# A minibinder for Staphylococcus aureus phosphopantetheine adenylyltransferase

Here is our target, the enzyme phosphopantetheine adenylyltransferase: MEHTIAVIPGSFDPITYGHLDIIERSTDRFDEIHVCVLKNSKKEGTFSLEERMDLIEQSVKHLPNVKVHQFSGLLVDYCEQVGAKTIIRGLRAVSDFEYELRLTSMNKKLNNEIETLYMNV

And here is our starting binder, 68 residues long: PGRYRNIIVDLIQEGVIDVKFVAEQIKDYNPDFDGYSLEEVKKELDKMSEEELKQILVDAQFDILDNQ

The two are predicted to dock like this:
């Protein structure tokens, strides 16, 4: 059986119940879940990177197969580095669909071996 | 390889990335750049290193991800 890793990327500024819903629903589908916080040097969030990661850690400590990481650079490169073939994103509203389709289209151009799965929130 | 330049151009043509967004990012590397058309952007992208081109893609990715 192949060891499966999925990546759940986001700003998590801060983590919300909507984010937790996606994370929790993913734990039974993959051997590892990487919750990955955006390290965007061009933009300062409401919470520091350290604060955001700490809040996520506290929120997911009951989920043994969830790991919290940060990333910079291309999301698909992170996926390749850790052996993840799946990105998981949430869809909340129709207006979000356009942005999510743009992200999936970009990532497919960059690495067509990585799939994006969407969860209805 | 020189594929990042072609990926950026393809993404602009497909409507995934706004040509205006890319033009603004180019100014980080050439502050005198004042173009906004696809043709002007393509000419400037042809002058840029693979590392600079990758950073444009990183910035576009974060622009989309931060728009939640």
């Amino acid at each position: 059986m192949e060891h499966t890793i999925a990546v759940i990327p986001g700003s998590f500024d801060p983590i919300t119940y909507g984010h937790l819903d996606i994370i929790e629903r993913s734990t039974d589908r993959f051997d590892e879940i990487h919750v990955c916080v955006l390290k965007n040097s061009k933009k300062e969030g409401t919470f520091s990177l350290e604060e955001r990661m700490d809040l996520i850690e506290q929120s997911v400590k009951h989920l043994p197969n969830v790991k919290v990481h940060q990333f910079s650079g291309l999301l698909v490169d992170y996926c390749e580095q850790v052996g993840a073939k799946t990105i998981i994103r949430g869809l909340r509203a129709v207006s979000d669909f356009e942005y999510e389709l743009r992200l999936t289209s970009m990532n497919k151009k960059l690495n067509n071996e990585i799939e994006t799965l969407y969860m209805n929130v | 390889p020189g594929r990042y330049r072609n990926i950026i151009v393809d993404l602009i043509q497909e409507g995934v990335i706004d040509v205006k967004f890319v033009a603004e990012q180019i100014k980080d590397y050439n502050p005198d750049f004042d173009g906004y058309s696809l043709e002007e952007v393509k000419k400037e992208l042809d002058k840029m290193s693979e590392e600079e081109l990758k950073q444009i893609l990183v910035d576009a990715q974060f622009d989309i991800l931060d728009n939640q």

The target site offers hydrophobic side chains, including L38, L74, L103, M106 and L110, among charged ones such as K42, D77, R102 and K109. The binder meets it mainly with helix 1, the loop after it, helix 4 and the C-terminal tail.

Every structure and binding effect we discuss is computed, not measured. We compare each design with the reference, the best binder so far, and keep its mutations only if predicted binding improves.

## I64V

We begin in binder helix 4, where I64 rests against target Y99, R102 and L103. Carrying I64V, the binder is predicted to bind like the reference. Valine keeps Y99 and L103 but lets go of R102, apparently at little cost.

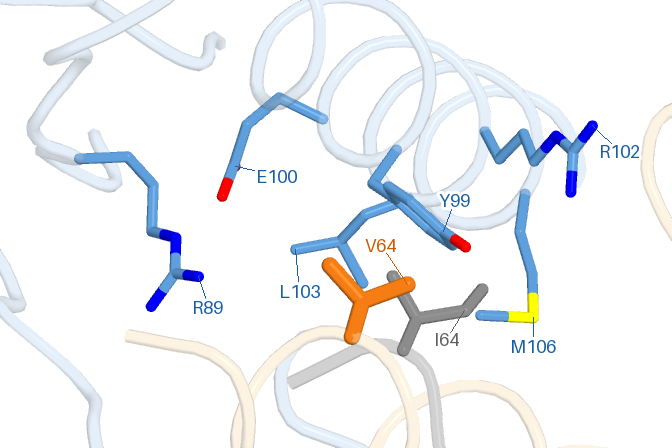
I64V near target Y99, R102 and L103, with the old side chain gray, the new one orange and target residues blue. Throughout, dashed lines are the polar contacts of just the one model drawn; the discussion ignores those that don't recur across predictions.

## R3L and L65F

Binder R3, in helix 1, grazes target K109 and L110, while L65, in helix 4, meets target L38 and L103. The computed outcome of R3L with L65F is no real change in binding. L3 finds no lasting partner, and the larger F65 adds target P9 and R89. Touching more residues need not help.

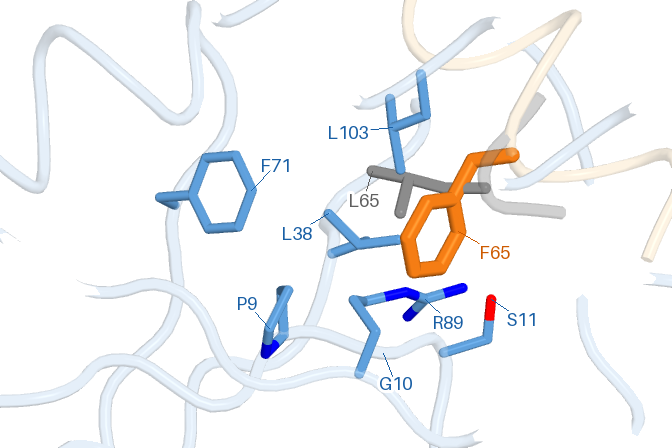
L65F among target P9, L38, R89 and L103.

## D66K

In the binder's tail, D66 hydrogen-bonds to target S11 and N40. D66K yields a binder modelled as equivalent to the reference. Lysine makes no stable contact, which suggests those hydrogen bonds contribute little.

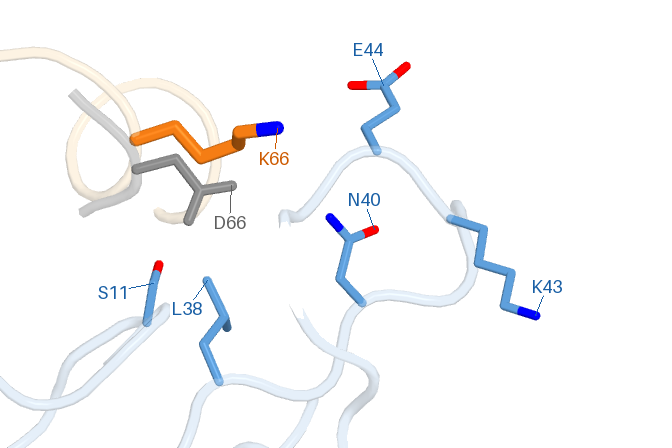
D66K with target S11, N40 and K43.

## D28E

Binder D28, in helix 2, forms a salt bridge with target K42. With D28E, predicted binding persists unchanged. The longer glutamate keeps the charge but only brushes K42, so this bridge looks dispensable.

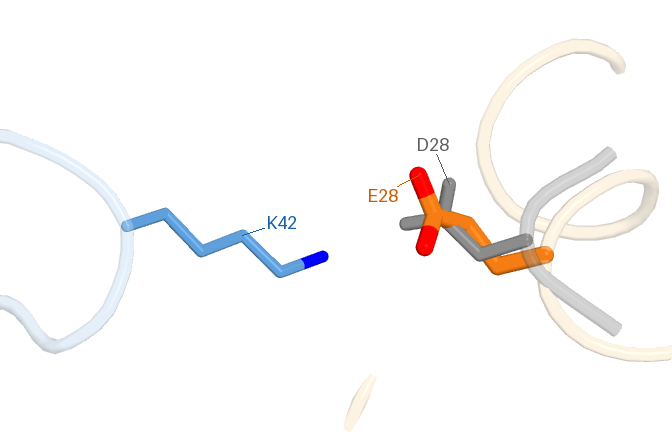
D28E beside target K42.

## A60V

Back in helix 4, binder A60 hardly reaches target M106. Carrying A60V, the binder is expected to match the reference. Valine now sits against the methionine, but the added hydrophobic contact brings no evident benefit.

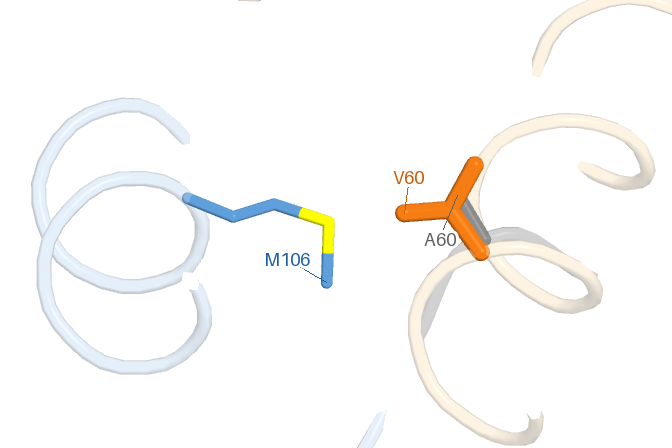
A60V beside target M106.

## V16E and D28Y

Binder loop residue V16 touches target R102 and S105, with a backbone hydrogen bond to R102, and binder D28 pairs with target K42. The modelled outcome of V16E with D28Y is essentially unchanged binding. E16 retains only S105, and Y28 has no consistent contact. The remaining interface seems able to absorb these losses.

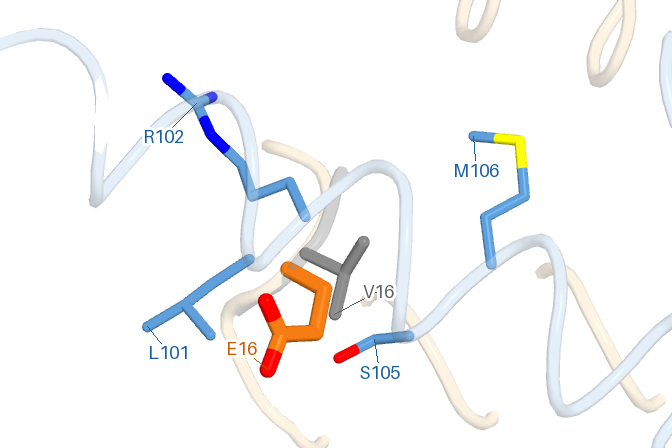
V16E near target R102, S105 and M106.

## R3Y

We return to binder R3, at the fringe of target K109 and L110. R3Y yields predicted binding on a par with the reference. Tyrosine hydrogen-bonds to the L110 backbone, while binder V16 loses its bond to target R102. Perhaps the two changes cancel.

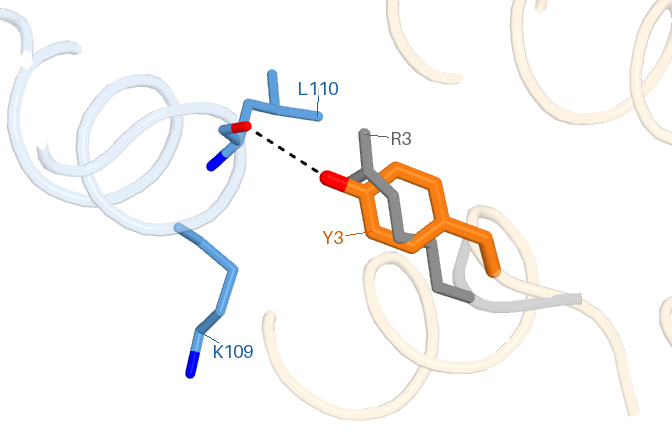
R3Y with target K109 and L110.

## L65V

Binder L65, remember, lies against target L38 and L103. For L65V, computed binding holds level. The shorter valine reaches only L103, so this position appears to tolerate a smaller hydrophobic group.

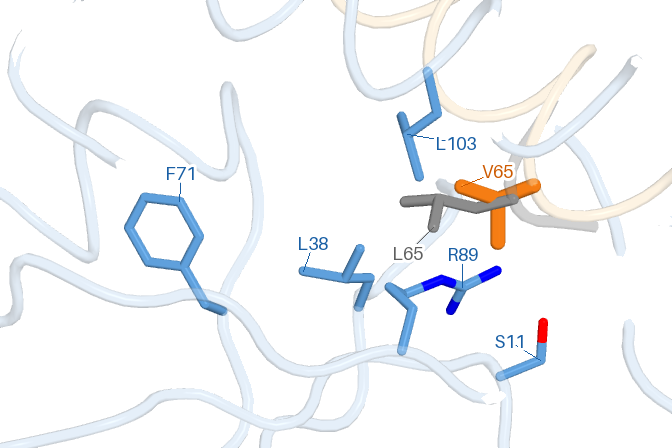
L65V near target L38 and L103.

## D66F and Q68N

In the tail, binder D66 bonds to target S11 and N40, and binder Q68 touches target R89 and hydrogen-bonds to E100. Carrying D66F and Q68N, the binder is predicted to bind much as before. F66 leans on target S11 and K43, while N68 makes only glancing contact. Neither original side chain seems essential.

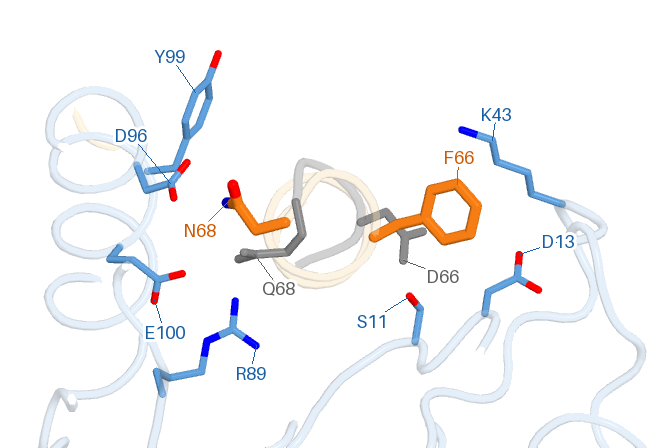
D66F and Q68N with target S11, K43, R89 and E100.

## D66Y

Now binder D66 alone, the partner of target S11 and N40, becomes tyrosine. The predicted outcome of D66Y is no appreciable change. The ring settles against target S11 and K43. Acidic, basic and aromatic residues have fared alike here, suggesting a permissive position.

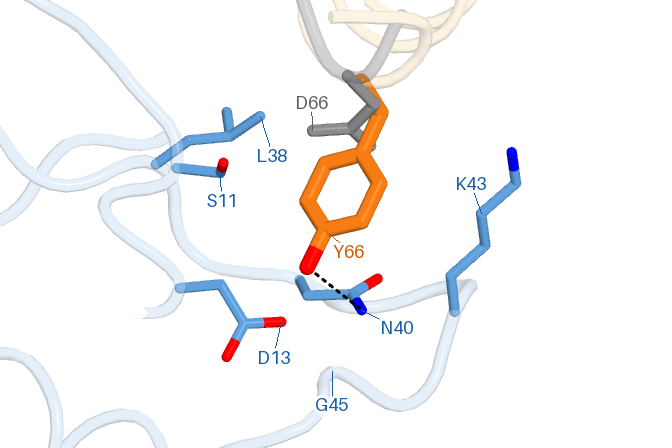
D66Y near target S11, N40 and K43.

## Q61V

Binder Q61, in helix 4, contacts target L74 and L75 and hydrogen-bonds to the backbone of G73 and L75. Q61V yields a binder computed to equal the reference, which is still our starting sequence. Valine turns to target L103 and M106, so hydrophobic contact may compensate for the lost bonds.

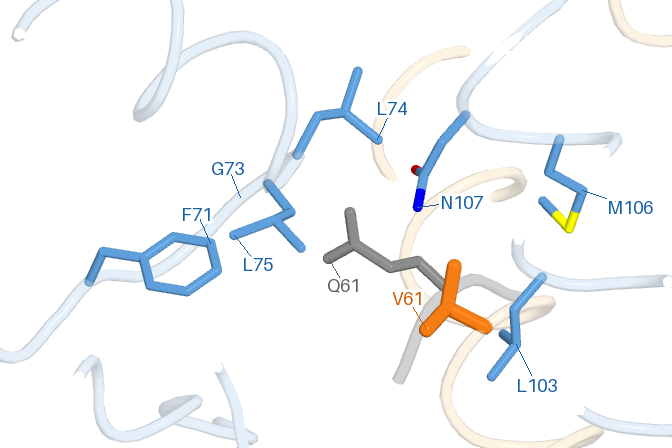
Q61V among target G73, L75, L103 and M106.

## N67H

In the tail, binder N67 lies against target Y99. With N67H, predicted binding improves, and this design becomes the reference. Histidine touches the same tyrosine, so the contacts alone don't explain the gain. Possibly its ring fits an aromatic neighbour better than an amide does.

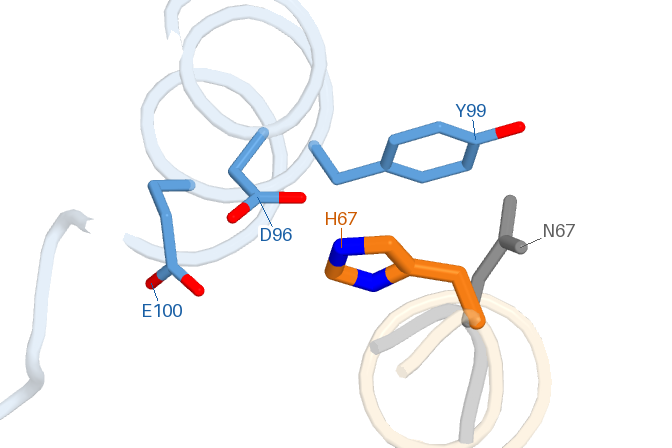
N67H with target D96, Y99 and E100.

## I64L

With H67 in place, we revisit binder I64 and its target partners Y99, R102 and L103. Carrying I64L, the binder is predicted to bind better than the reference, so we keep this mutation too.

Leucine retains R102 and L103 and gives up Y99. Elsewhere, binder L57 and A60 gain contact with target M106, and binder Y4 with target L74. Isoleucine and valine both branch next to the backbone. Leucine branches farther out and suits helices better, which may let helix 4 seat more comfortably.

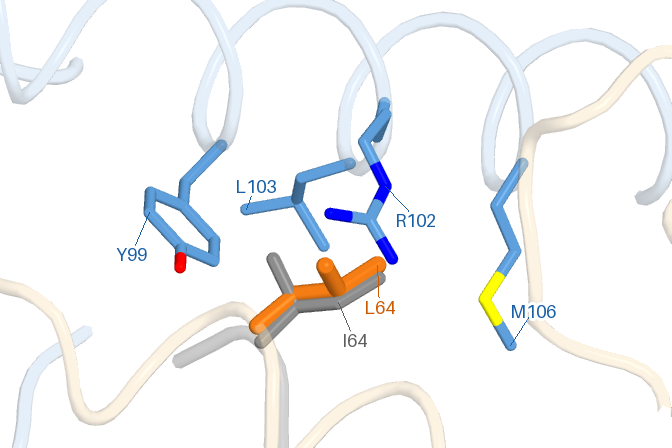
I64L among target Y99, R102, L103 and M106.

## F62Y

Binder F62, in helix 4, nestles among target L38, K39, N40, F71 and S72. The expected outcome of F62Y is no real change in binding. Tyrosine hydrogen-bonds to the backbone of target K39 and G73 but keeps close packing only with L38 and N40, plausibly an even trade.

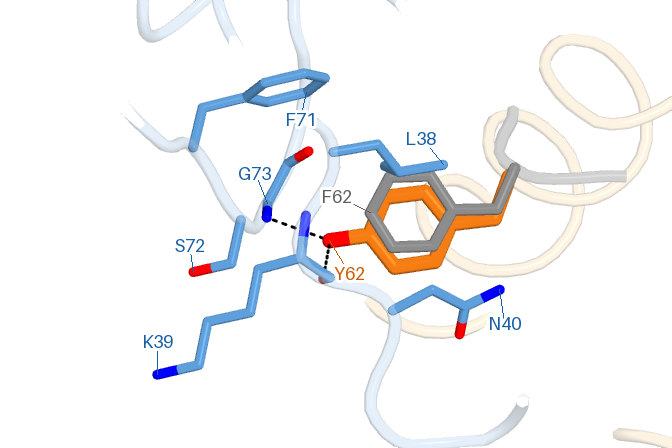
F62Y with target L38, K39, N40 and G73.

## L11K and L64K

Binder L11, in helix 1, contacts target M106 and K109, and binder L64 contacts target R102 and L103. Together, L11K and L64K yield a far looser binder in the prediction.

K11 hydrogen-bonds to target S105 and still touches K109, but leaves M106. K64 keeps both neighbours. Binder D10 and E14 lose their salt bridges to target K109, and binder I7 loses target L110. Two new positive charges probably sit badly on a hydrophobic patch flanked by R102 and K109, though we cannot divide the blame between them.

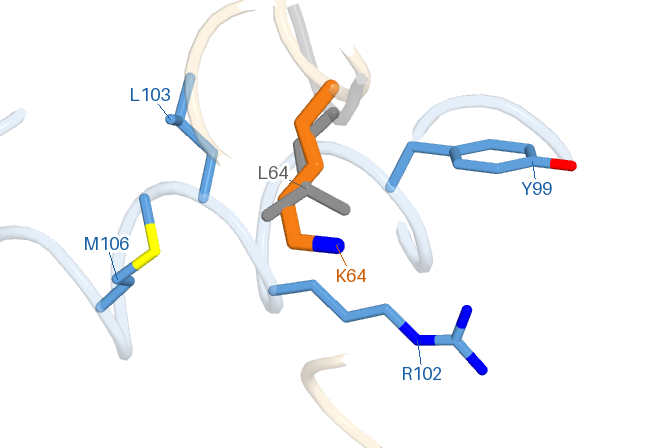
L64K near target R102, L103 and M106.

## V58I and L65M

Along helix 4, binder V58 covers target G73 and L74, and binder L65 meets target L38 and L103. With V58I and L65M, modelled binding improves, and both join the reference.

I58 keeps the same partners, while M65 keeps its own and adds target P9. A little more bulk at 58 and a flexible chain at 65 may fit the surface more closely. Neither mutation appears alone, and F65 also reaches P9 in a design without a gain, so we credit only the pair.

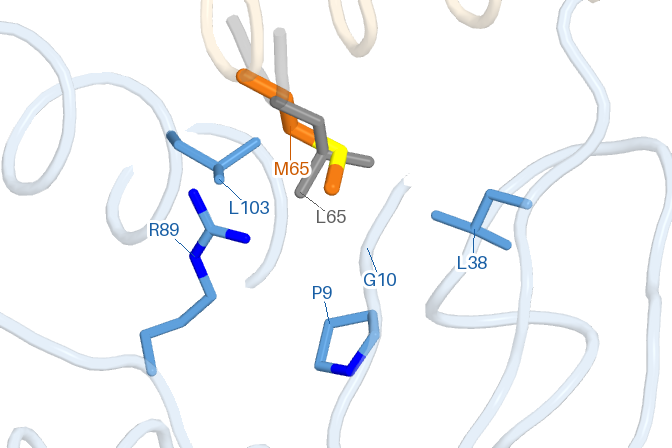
L65M among target P9, L38 and L103.

## I7Y and I58Y

Binder I7, in helix 1, rests on target K109 and L110, and binder I58 on target G73 and L74. Carrying I7Y and I58Y, the binder is predicted to bind worse than the reference, so both isoleucines stay.

Y7 keeps its partners. Y58 leaves L74, lying against target S72 and G73 and hydrogen-bonding to the K39 backbone. Binder Y4 also loses target L74 and L110. One or both new rings may be too bulky to preserve the packing around those leucines.

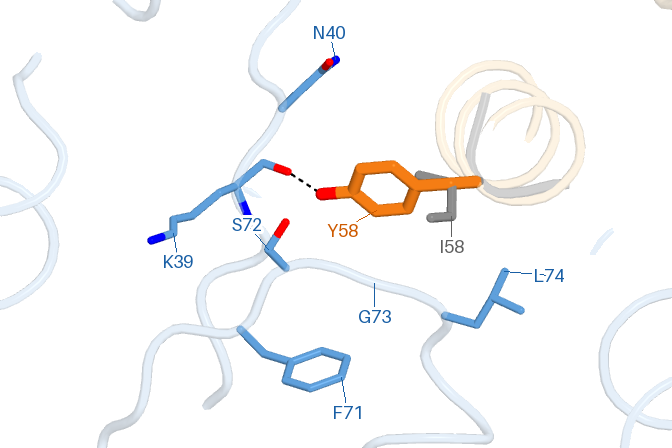
I58Y with target K39, S72, G73 and L74.

## V58I, I64L, L65M and N67H together

Our best design carries these four mutations. It is predicted to bind far better than the start, and its interface is modelled with confidence.

Here is its sequence: PGRYRNIIVDLIQEGVIDVKFVAEQIKDYNPDFDGYSLEEVKKELDKMSEEELKQILIDAQFDLMDHQ

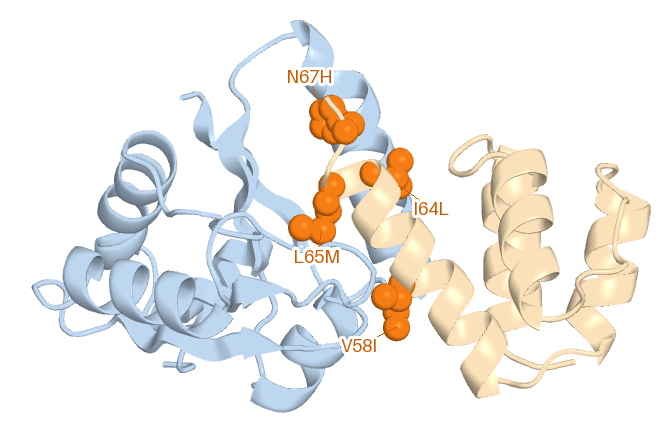
The whole final complex, with the target pale blue, the binder pale orange and side chains that differ from the start as orange spheres.

So what does this target want? The predictions favor a hydrophobic face on binder helix 4: isoleucine at 58 against target G73 and L74, an aromatic ring at 62 beside target L38 and N40, leucine at 64 against target R102 and L103, and methionine at 65 reaching target P9, L38 and L103. In the tail they favor histidine at 67, which in the final model touches target Y99 and hydrogen-bonds to D96.

On helix 1, the favored design keeps Y4, I7 and L11 over the target's L74, L110 and M106, with acidic binder residues 10 and 14 pairing with target K109. Binder positions 3, 28 and 66 look forgiving.

The predictions argue against lysines together at binder positions 11 and 64, and against tyrosines together at 7 and 58. At those four positions, they favor medium-sized aliphatic side chains.